Mutational analysis of a nanobody designed against a UPF0033 domain protein

The target was the UPF0033 domain-containing protein from Alkalibaculum sporogenes.

Target sequence: MYKMANIKTLNLYDERCTPILTKTIKELSYMNTNDVLVLNTDNHCALKKVRNLCEERGYHVEIEKLGINDMRYTIRV

Starting nanobody, numbered sequentially along the chain: QVQLQESGGGLVQPGGSLRLSCAASGSISSIRLTGWYRQAPGKQREQVATIFNDGVTAYADSVKGRFTISRDNAKNTVYLQMNSLKPEDTAVYYCNALALLLSGSLESSWGQGTQVTVSS

This is the structural model for those sequences.
């Protein structure tokens, strides 16, 4: 094994739901197997959309509620 | 509940090495992933390394090739081997574990932190 997986953090606060999903998909397109995207957002509309995206693509996702309107998604490609 | 105890911090010269330990106790079978974070004065806490239940590891760009996260299941301990240390690595390092509750929600557990100082 010659490549170590990367952690990348994407902070999307005060964003509408569609840009959150679009930017998340864009960041994921740059990532390789086992890379980790940490998505932080304050918009609840992203929860179901991000979960569905990960299921469709076979990504592992852990979802953590950090507070009111503060969500963290740990996505492993 | 998971309890975490960090150790191994200290003062070291640039280019030096340290190994941090994070001993876990309690409901350790529920842990899905363990990670190391660091926080320097005046900066936000950043995630530097993560190890998943299946052994997969990932690193922030700033530490790749210099830091290695590993796990000893017999000791319920996660390590961070830090090589080629730089002054910019100076921070309080925290261990974090995400455990799956019976409710299906994740819960974070944090250690107390251990200081790492890299100085000439």
């Amino acid at each position: 094994m010659y490549k170590m997986a990367n952690i990348k953090t994407l902070n999307l606060y005060d964003e509408r739901c569609t840009p959150i999903l679009t930017k998340t998909i864009k960041e994921l397109s740059y990532m390789n197997t086992n890379d980790v995207l940490v998505l932080n957002t304050d918009n609840h509309c992203a929860l179901k959309k991000v979960r569905n995206l990960c299921e469709e693509r076979g990504y592992h996702v852990e979802i953590e509620k950090l507070g009111i309107n503060d969500m963290r998604y740990t996505i492993r490609v | 509940q998971v309890q975490l105890q960090e150790s191994g911090g200290g003062l070291v010269q640039p280019g030096g090495s340290l190994r941090l330990s994070c001993a876990a106790s309690g409901s350790i079978s529920s842990i899905r992933l363990t990670g190391w974070y660091r926080q320097a004065p005046g900066k936000q806490r950043e995630q530097v390394a993560t190890i998943f239940n299946d052994g997969v590891t990932a690193y922030a760009d700033s530490v790749k090739g210099r830091f290695t996260i590993s796990r000893d299941n017999a000791k319920n301990t996660v390590y961070l081997q830090m090589n080629s240390l730089k002054p910019e690595d100076t921070a309080v390092y925290y261990c974090n574990a995400l455990a799956l509750l019976l409710s299906g929600s994740l819960e974070s557990s944090w250690g107390q932190g251990t200081q790492v100082t890299v100085s000439s």

All structures and effects on binding described here were predicted computationally, not measured in the laboratory.

Design 1 introduced R32H/L98R into the starting nanobody, which served as the initial working design. R32 in CDR1 had formed a salt bridge with target E62, and L98 in CDR3 had only grazed target E64. The pair was predicted to be severely damaging, and no reliable complex was obtained. Histidine is shorter than arginine and mostly neutral, so loss of the salt bridge was a plausible cause, although L98R may have contributed.

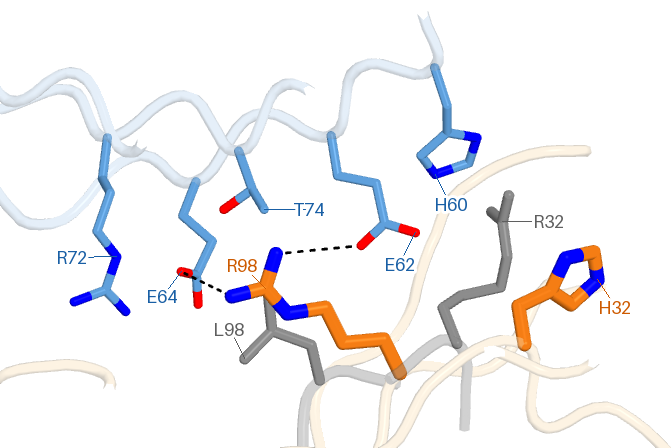
R32H/L98R near target E62, E64 and R72, with old side chains in gray, new ones in orange and target residues in blue. Throughout, dashed lines are the polar contacts of just the one model drawn; the text counts only contacts that most of the models share.

Design 2 carried T57L/Y59D in CDR2. T57 had made marginal contact with target A5, while Y59 had packed against target M4 and formed backbone hydrogen bonds with A5 and I7. The predicted effect was strongly negative, with no trustworthy binding mode. A short, charged aspartate may have been a poor cover for the hydrophobic methionine, but the two mutations could not be separated.

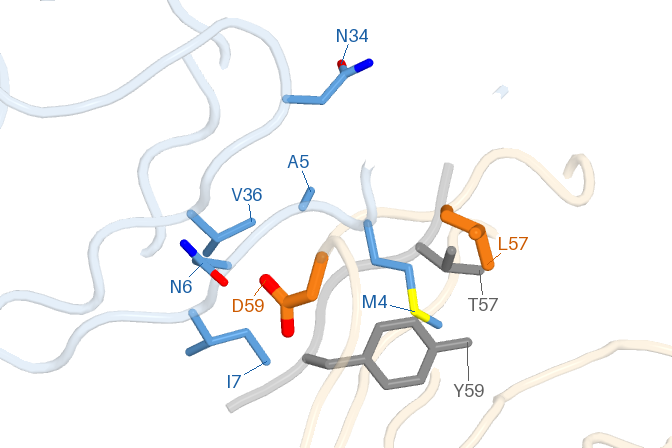
T57L/Y59D overlaid on the earlier pose, beside target M4, A5, N6 and I7.

Design 3 tested A58D, at a CDR2 alanine that had rested against target A5, I7 and V36. This was expected to hurt binding greatly, and the model could not place the nanobody with confidence. Burying a carboxylate among these nonpolar side chains would probably strip it of water without supplying a charged partner.

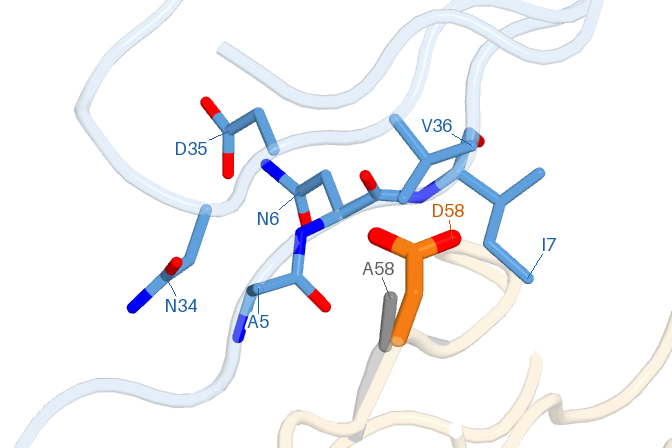
A58D overlaid on the earlier pose, facing target A5, I7 and V36.

Design 4 combined T57R/Y59R, replacing the threonine at the edge of target A5 and the tyrosine that lay on M4 and paired with the A5 and I7 backbone. It was predicted to bind much more tightly and became the working design. R57 packed on target M4 and hydrogen-bonded to the backbone of Y2 and A5. R59 kept the tyrosine's contacts and added a hydrogen bond to target N6. In the nanobody framework, T68 gained contact with target M4, while K64 lost its contacts with M4 and N6. The pair probably extended the strand-like pairing with the target's N-terminal segment, with arginine offering both an aliphatic stem for packing and a tip for hydrogen bonding.

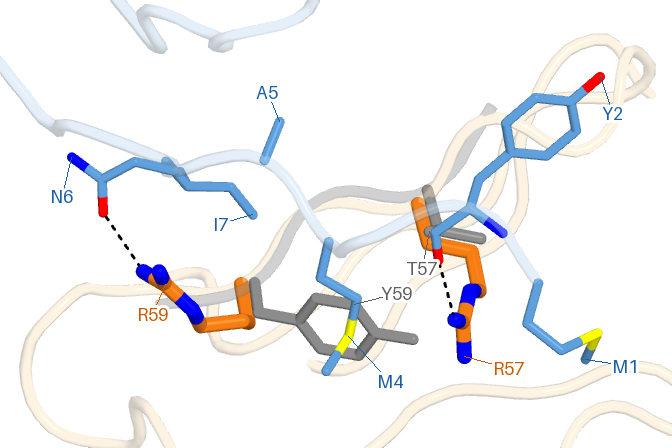
T57R/Y59R alongside target Y2, M4, A5, N6 and I7.

Design 5 made the CDR1 mutation L33A, shortening a leucine that had only brushed target E62. The predicted effect was negative. A33 had no persistent target contact, although nanobody S108 gained hydrogen bonds with target E64 and R72. The contacts did not readily explain the decline; the leucine may have helped support its own loop.

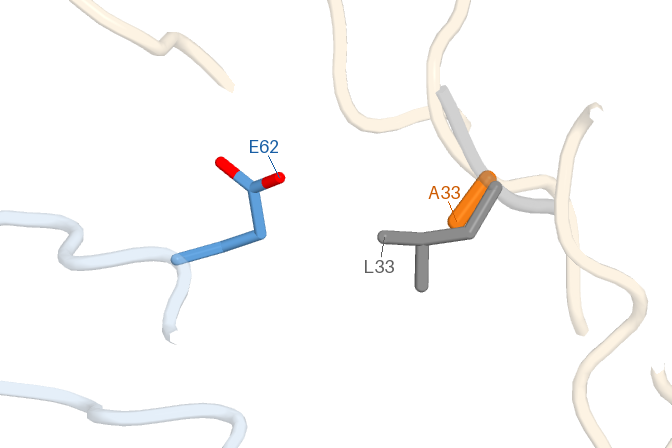
L33A next to target E62.

In design 6, N96D altered a CDR3 residue that had no stable contact with the target. The mutation was predicted to be advantageous and was kept in the working design. D96 formed a salt bridge with target R72, which apparently outweighed its proximity to the like-charged E64. Framework Q44 gained packing on target N11, and R45 gained hydrogen bonds with N11 and Y13, while nanobody L98 and L106 lost their packing on target E64 and E62, respectively.

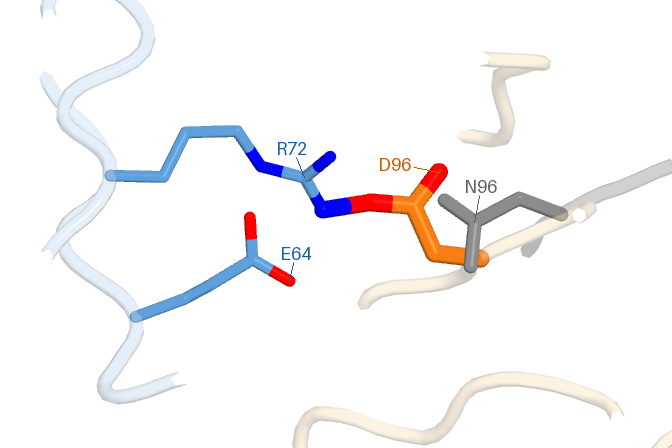
N96D with target E64 and R72.

Design 7 applied the reversion R57T, removing the arginine that packed on target M4 and paired with the A5 backbone. It was predicted to bind more weakly. The threonine made only fleeting contact with target A5. Because R59 was still present, this indicated that R57 made a contribution of its own.

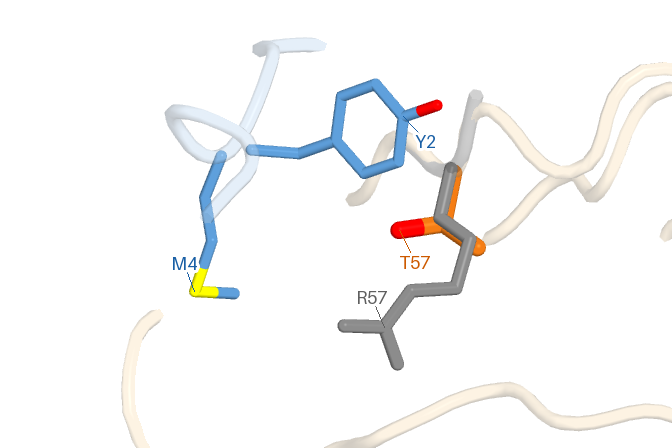
R57T near target Y2 and M4.

Design 8 contained F52L/A58G in CDR2. F52 had packed against target V36 and R76, and A58 against A5 and I7. Together the mutations were expected to hurt substantially, and no dependable complex emerged. Both removed nonpolar surface, and glycine may also have loosened the paired strand, but neither could be blamed individually.

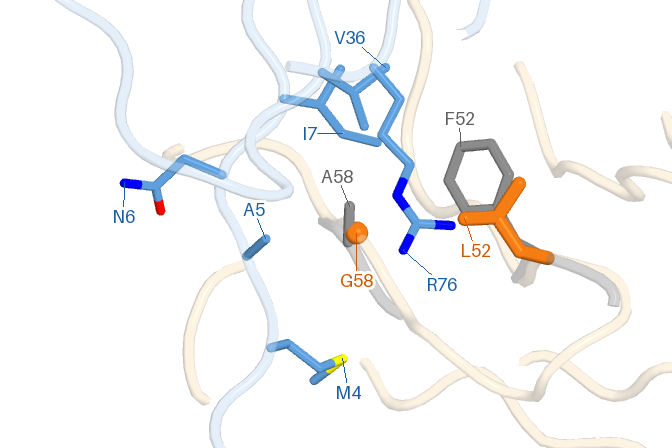
F52L/A58G overlaid on the earlier pose, with target A5, I7, V36 and R76.

Design 9 tested R59K. The arginine had packed on target M4, paired with the A5 and I7 backbone and hydrogen-bonded to N6. The mutation was predicted to be highly damaging. Lysine retained all of these contacts, so they did not account for the result, and positive charge alone was evidently insufficient at this position.

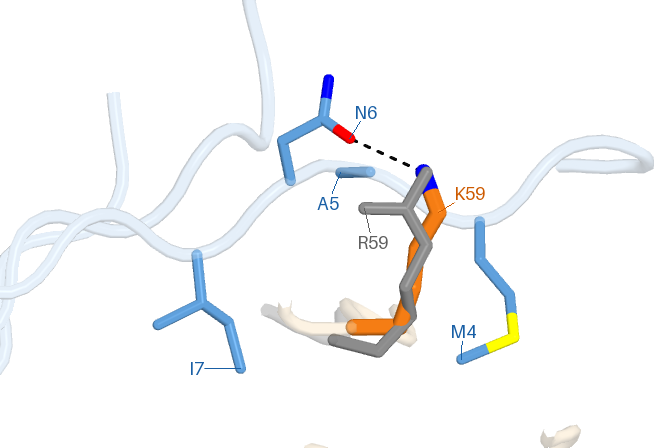
R59K beside target M4, A5, N6 and I7.

Design 10 placed an aromatic ring, through R57Y, where arginine had contacted target M4 and the A5 backbone. The design was predicted to bind far more weakly. Y57 preserved both interactions and added a backbone hydrogen bond with target K3, and nanobody L98 regained packing on target E64. The added contacts gave no explanation for the loss.

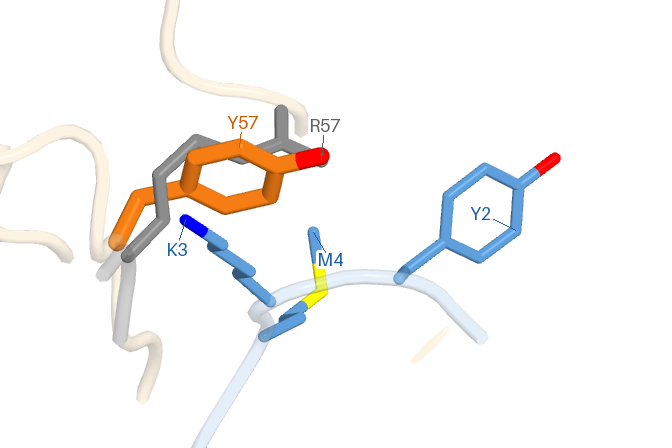
R57Y with target Y2, K3 and M4.

Design 11 exchanged the same arginine, lying against target M4 and A5, for a branched aliphatic residue through R57I. This was expected to hurt, though less than tyrosine. I57 packed on target M4 and paired with the K3 and A5 backbone, and nanobody L98 again reached target E64. However, hydrogen bonds from nanobody R45 to target Y13 and from R59 to target N6 disappeared. Hydrophobic packing on the methionine seemed not to replace everything that arginine provided.

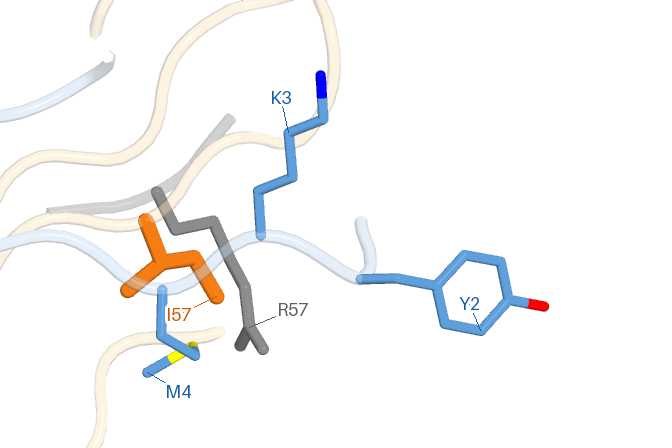
R57I with target Y2, K3 and M4.

Design 12 joined A58P/S108R. A58 had packed on target A5 and I7, and S108 in CDR3 had lain against target E64. The predicted effect was strongly negative, leaving the binding mode uncertain. Proline lacks a backbone NH and could have distorted the strand between nanobody R57 and R59, but the bulkier arginine at 108 could also have been responsible.

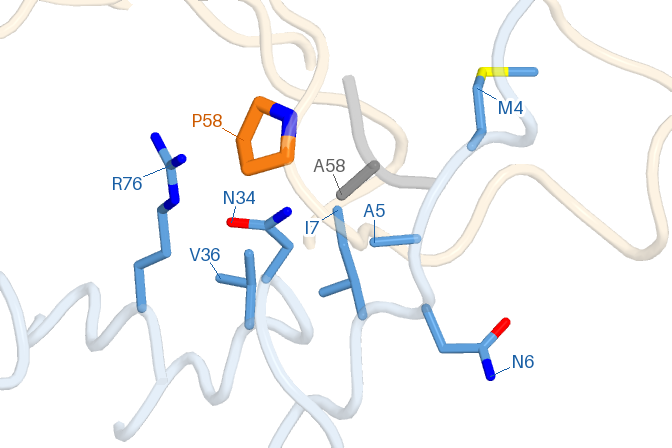
A58P overlaid on the earlier pose, near target A5, I7 and V36.

Design 13 introduced D54Q at the CDR2 aspartate that had formed a salt bridge with target R76. It was predicted to be severely damaging, and no credible docked structure resulted. Glutamine can form hydrogen bonds but is longer and uncharged, suggesting that the ion pair was an important anchor.

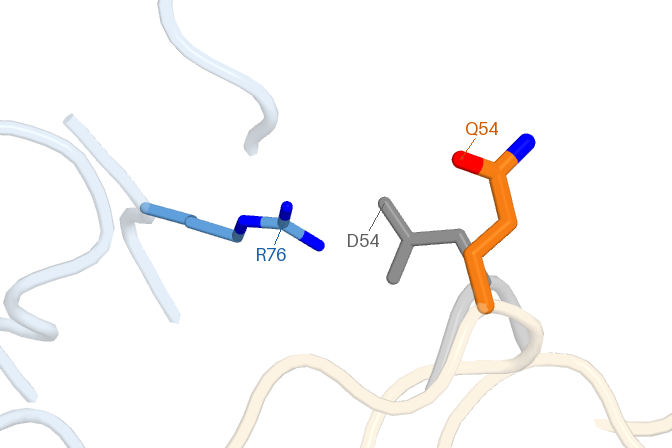
D54Q overlaid on the earlier pose, opposite target R76.

Design 14 comprised R59K/L98M. R59 had engaged target M4 through I7, and L98 had packed on target E62. Binding was predicted to be much weaker. K59 kept the arginine's contacts and added a hydrogen bond to the target M4 backbone, while M98 packed on target E64 instead. Framework Q44 and R45 lost their contacts with target N11 and Y13. R59K alone had incurred a large penalty, so the methionine offered no evident rescue.

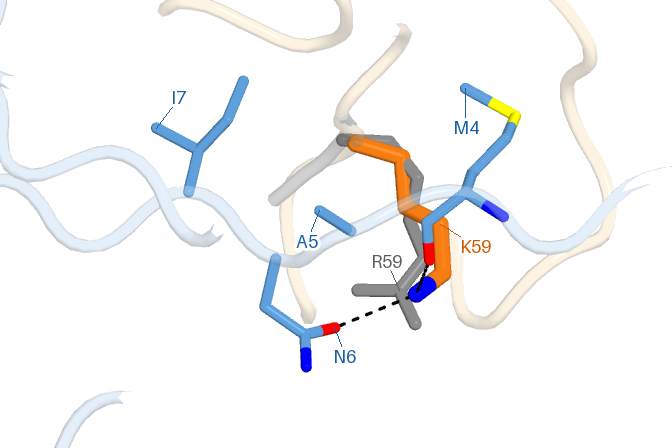
R59K beside target M4, A5, N6 and I7.

Design 15 tested R57W, again replacing the arginine on target M4 and the A5 backbone. The mutation was expected to hurt considerably. W57 packed on both Y2 and M4 of the target and paired with the K3 and A5 backbone. As with tyrosine, the contacts did not explain the outcome; a flexible, charged side chain may simply have suited this site better than a rigid ring.

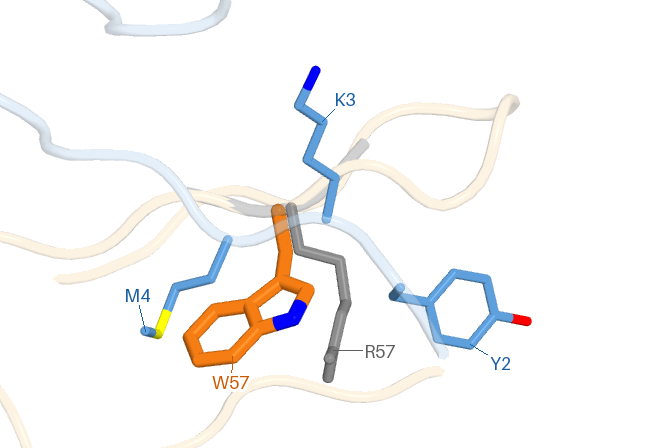
R57W with target Y2, K3 and M4.

Design 16 carried A58V, enlarging the alanine that sat against target A5 and I7. The mutation was expected to help, and this variant became the working design. V58 packed on target A5, N6, I7 and V36. Nanobody D61 gained a backbone hydrogen bond to target N6 and L98 gained packing on target E64, while the contacts of L33 with target E62 and of R45 with target Y13 were lost. Valine probably filled the nonpolar patch more completely, and its branched side chain generally favors a strand conformation.

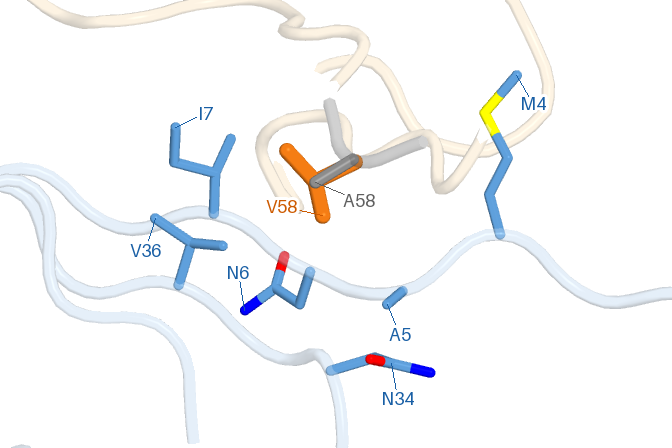
A58V against target A5, N6, I7 and V36.

Design 17 combined R57F/L98F. R57 had contacted target M4 and A5, and L98 had packed on target E62 and E64. The pair was predicted to be highly damaging and gave no well-defined complex. This agreed with the other aromatic residues at 57, although the effect of L98F was not isolated.

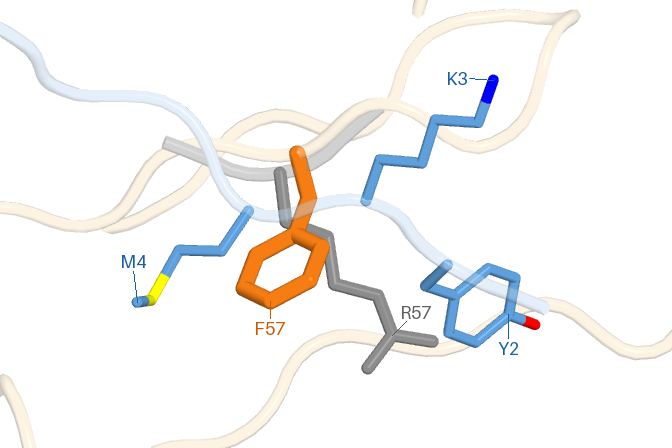
R57F near target Y2, K3 and M4.

Design 18 restored two starting residues through R57T/R59Y, replacing the arginines that covered target M4, paired with A5 and I7 and reached N6. It was predicted to bind far more weakly. T57 merely grazed target Y2, and Y59 kept the packing on M4 and the backbone bond with I7 but lost the bonds with A5 and N6. Nanobody K64 moved in to contact target A5 and N6, and L33 regained target E62, while V56 lost its packing on target N34. The shortened backbone pairing was a likely cause, suggesting that the arginine pair remained important alongside V58.

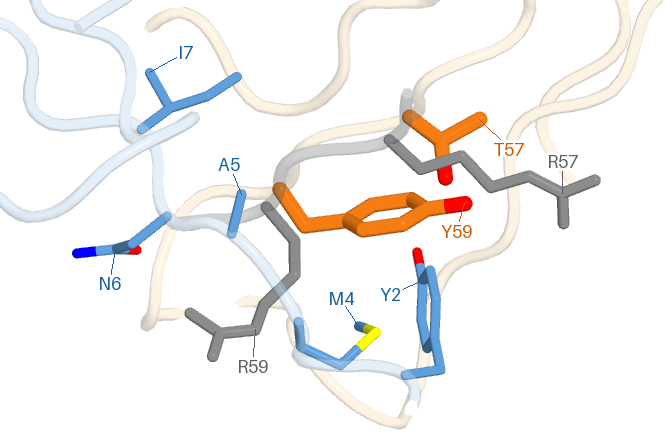
R57T/R59Y alongside target Y2, M4, A5, N6 and I7.

Design 16 was the best overall. It contained T57R/A58V/Y59R/N96D, had a confidently modelled interface and was predicted to bind much more tightly than the starting nanobody.

Final nanobody sequence: QVQLQESGGGLVQPGGSLRLSCAASGSISSIRLTGWYRQAPGKQREQVATIFNDGVRVRADSVKGRFTISRDNAKNTVYLQMNSLKPEDTAVYYCDALALLLSGSLESSWGQGTQVTVSS

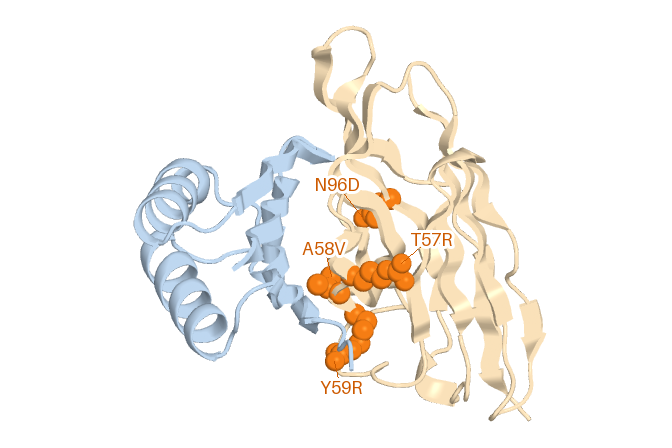
The final complex, with the target in pale blue, the nanobody in pale orange and the side chains that differ from the start as orange spheres.

Overall, the predictions favored a binder whose CDR2 residues 57 to 59 paired with the backbone of target A5 and I7. Arginine was preferred at both 57 and 59, packing on target M4, with a small branched hydrophobic residue, valine, at 58 against target A5, I7 and V36. Acidic residues were favored at 54 and 96, opposite target R76 and R72. The best design also retained R32 opposite target E62 and F52 on target V36, T74 and R76, although these two were mutated only in pairs, and leucine was preferred to alanine at 33. The predictions argued against aromatic residues, isoleucine or threonine at 57, lysine at 59, aspartate at 58 and glutamine at 54. Glycine and proline at 58 and aspartate at 59 also appeared unfavorable, but were tested only alongside other mutations.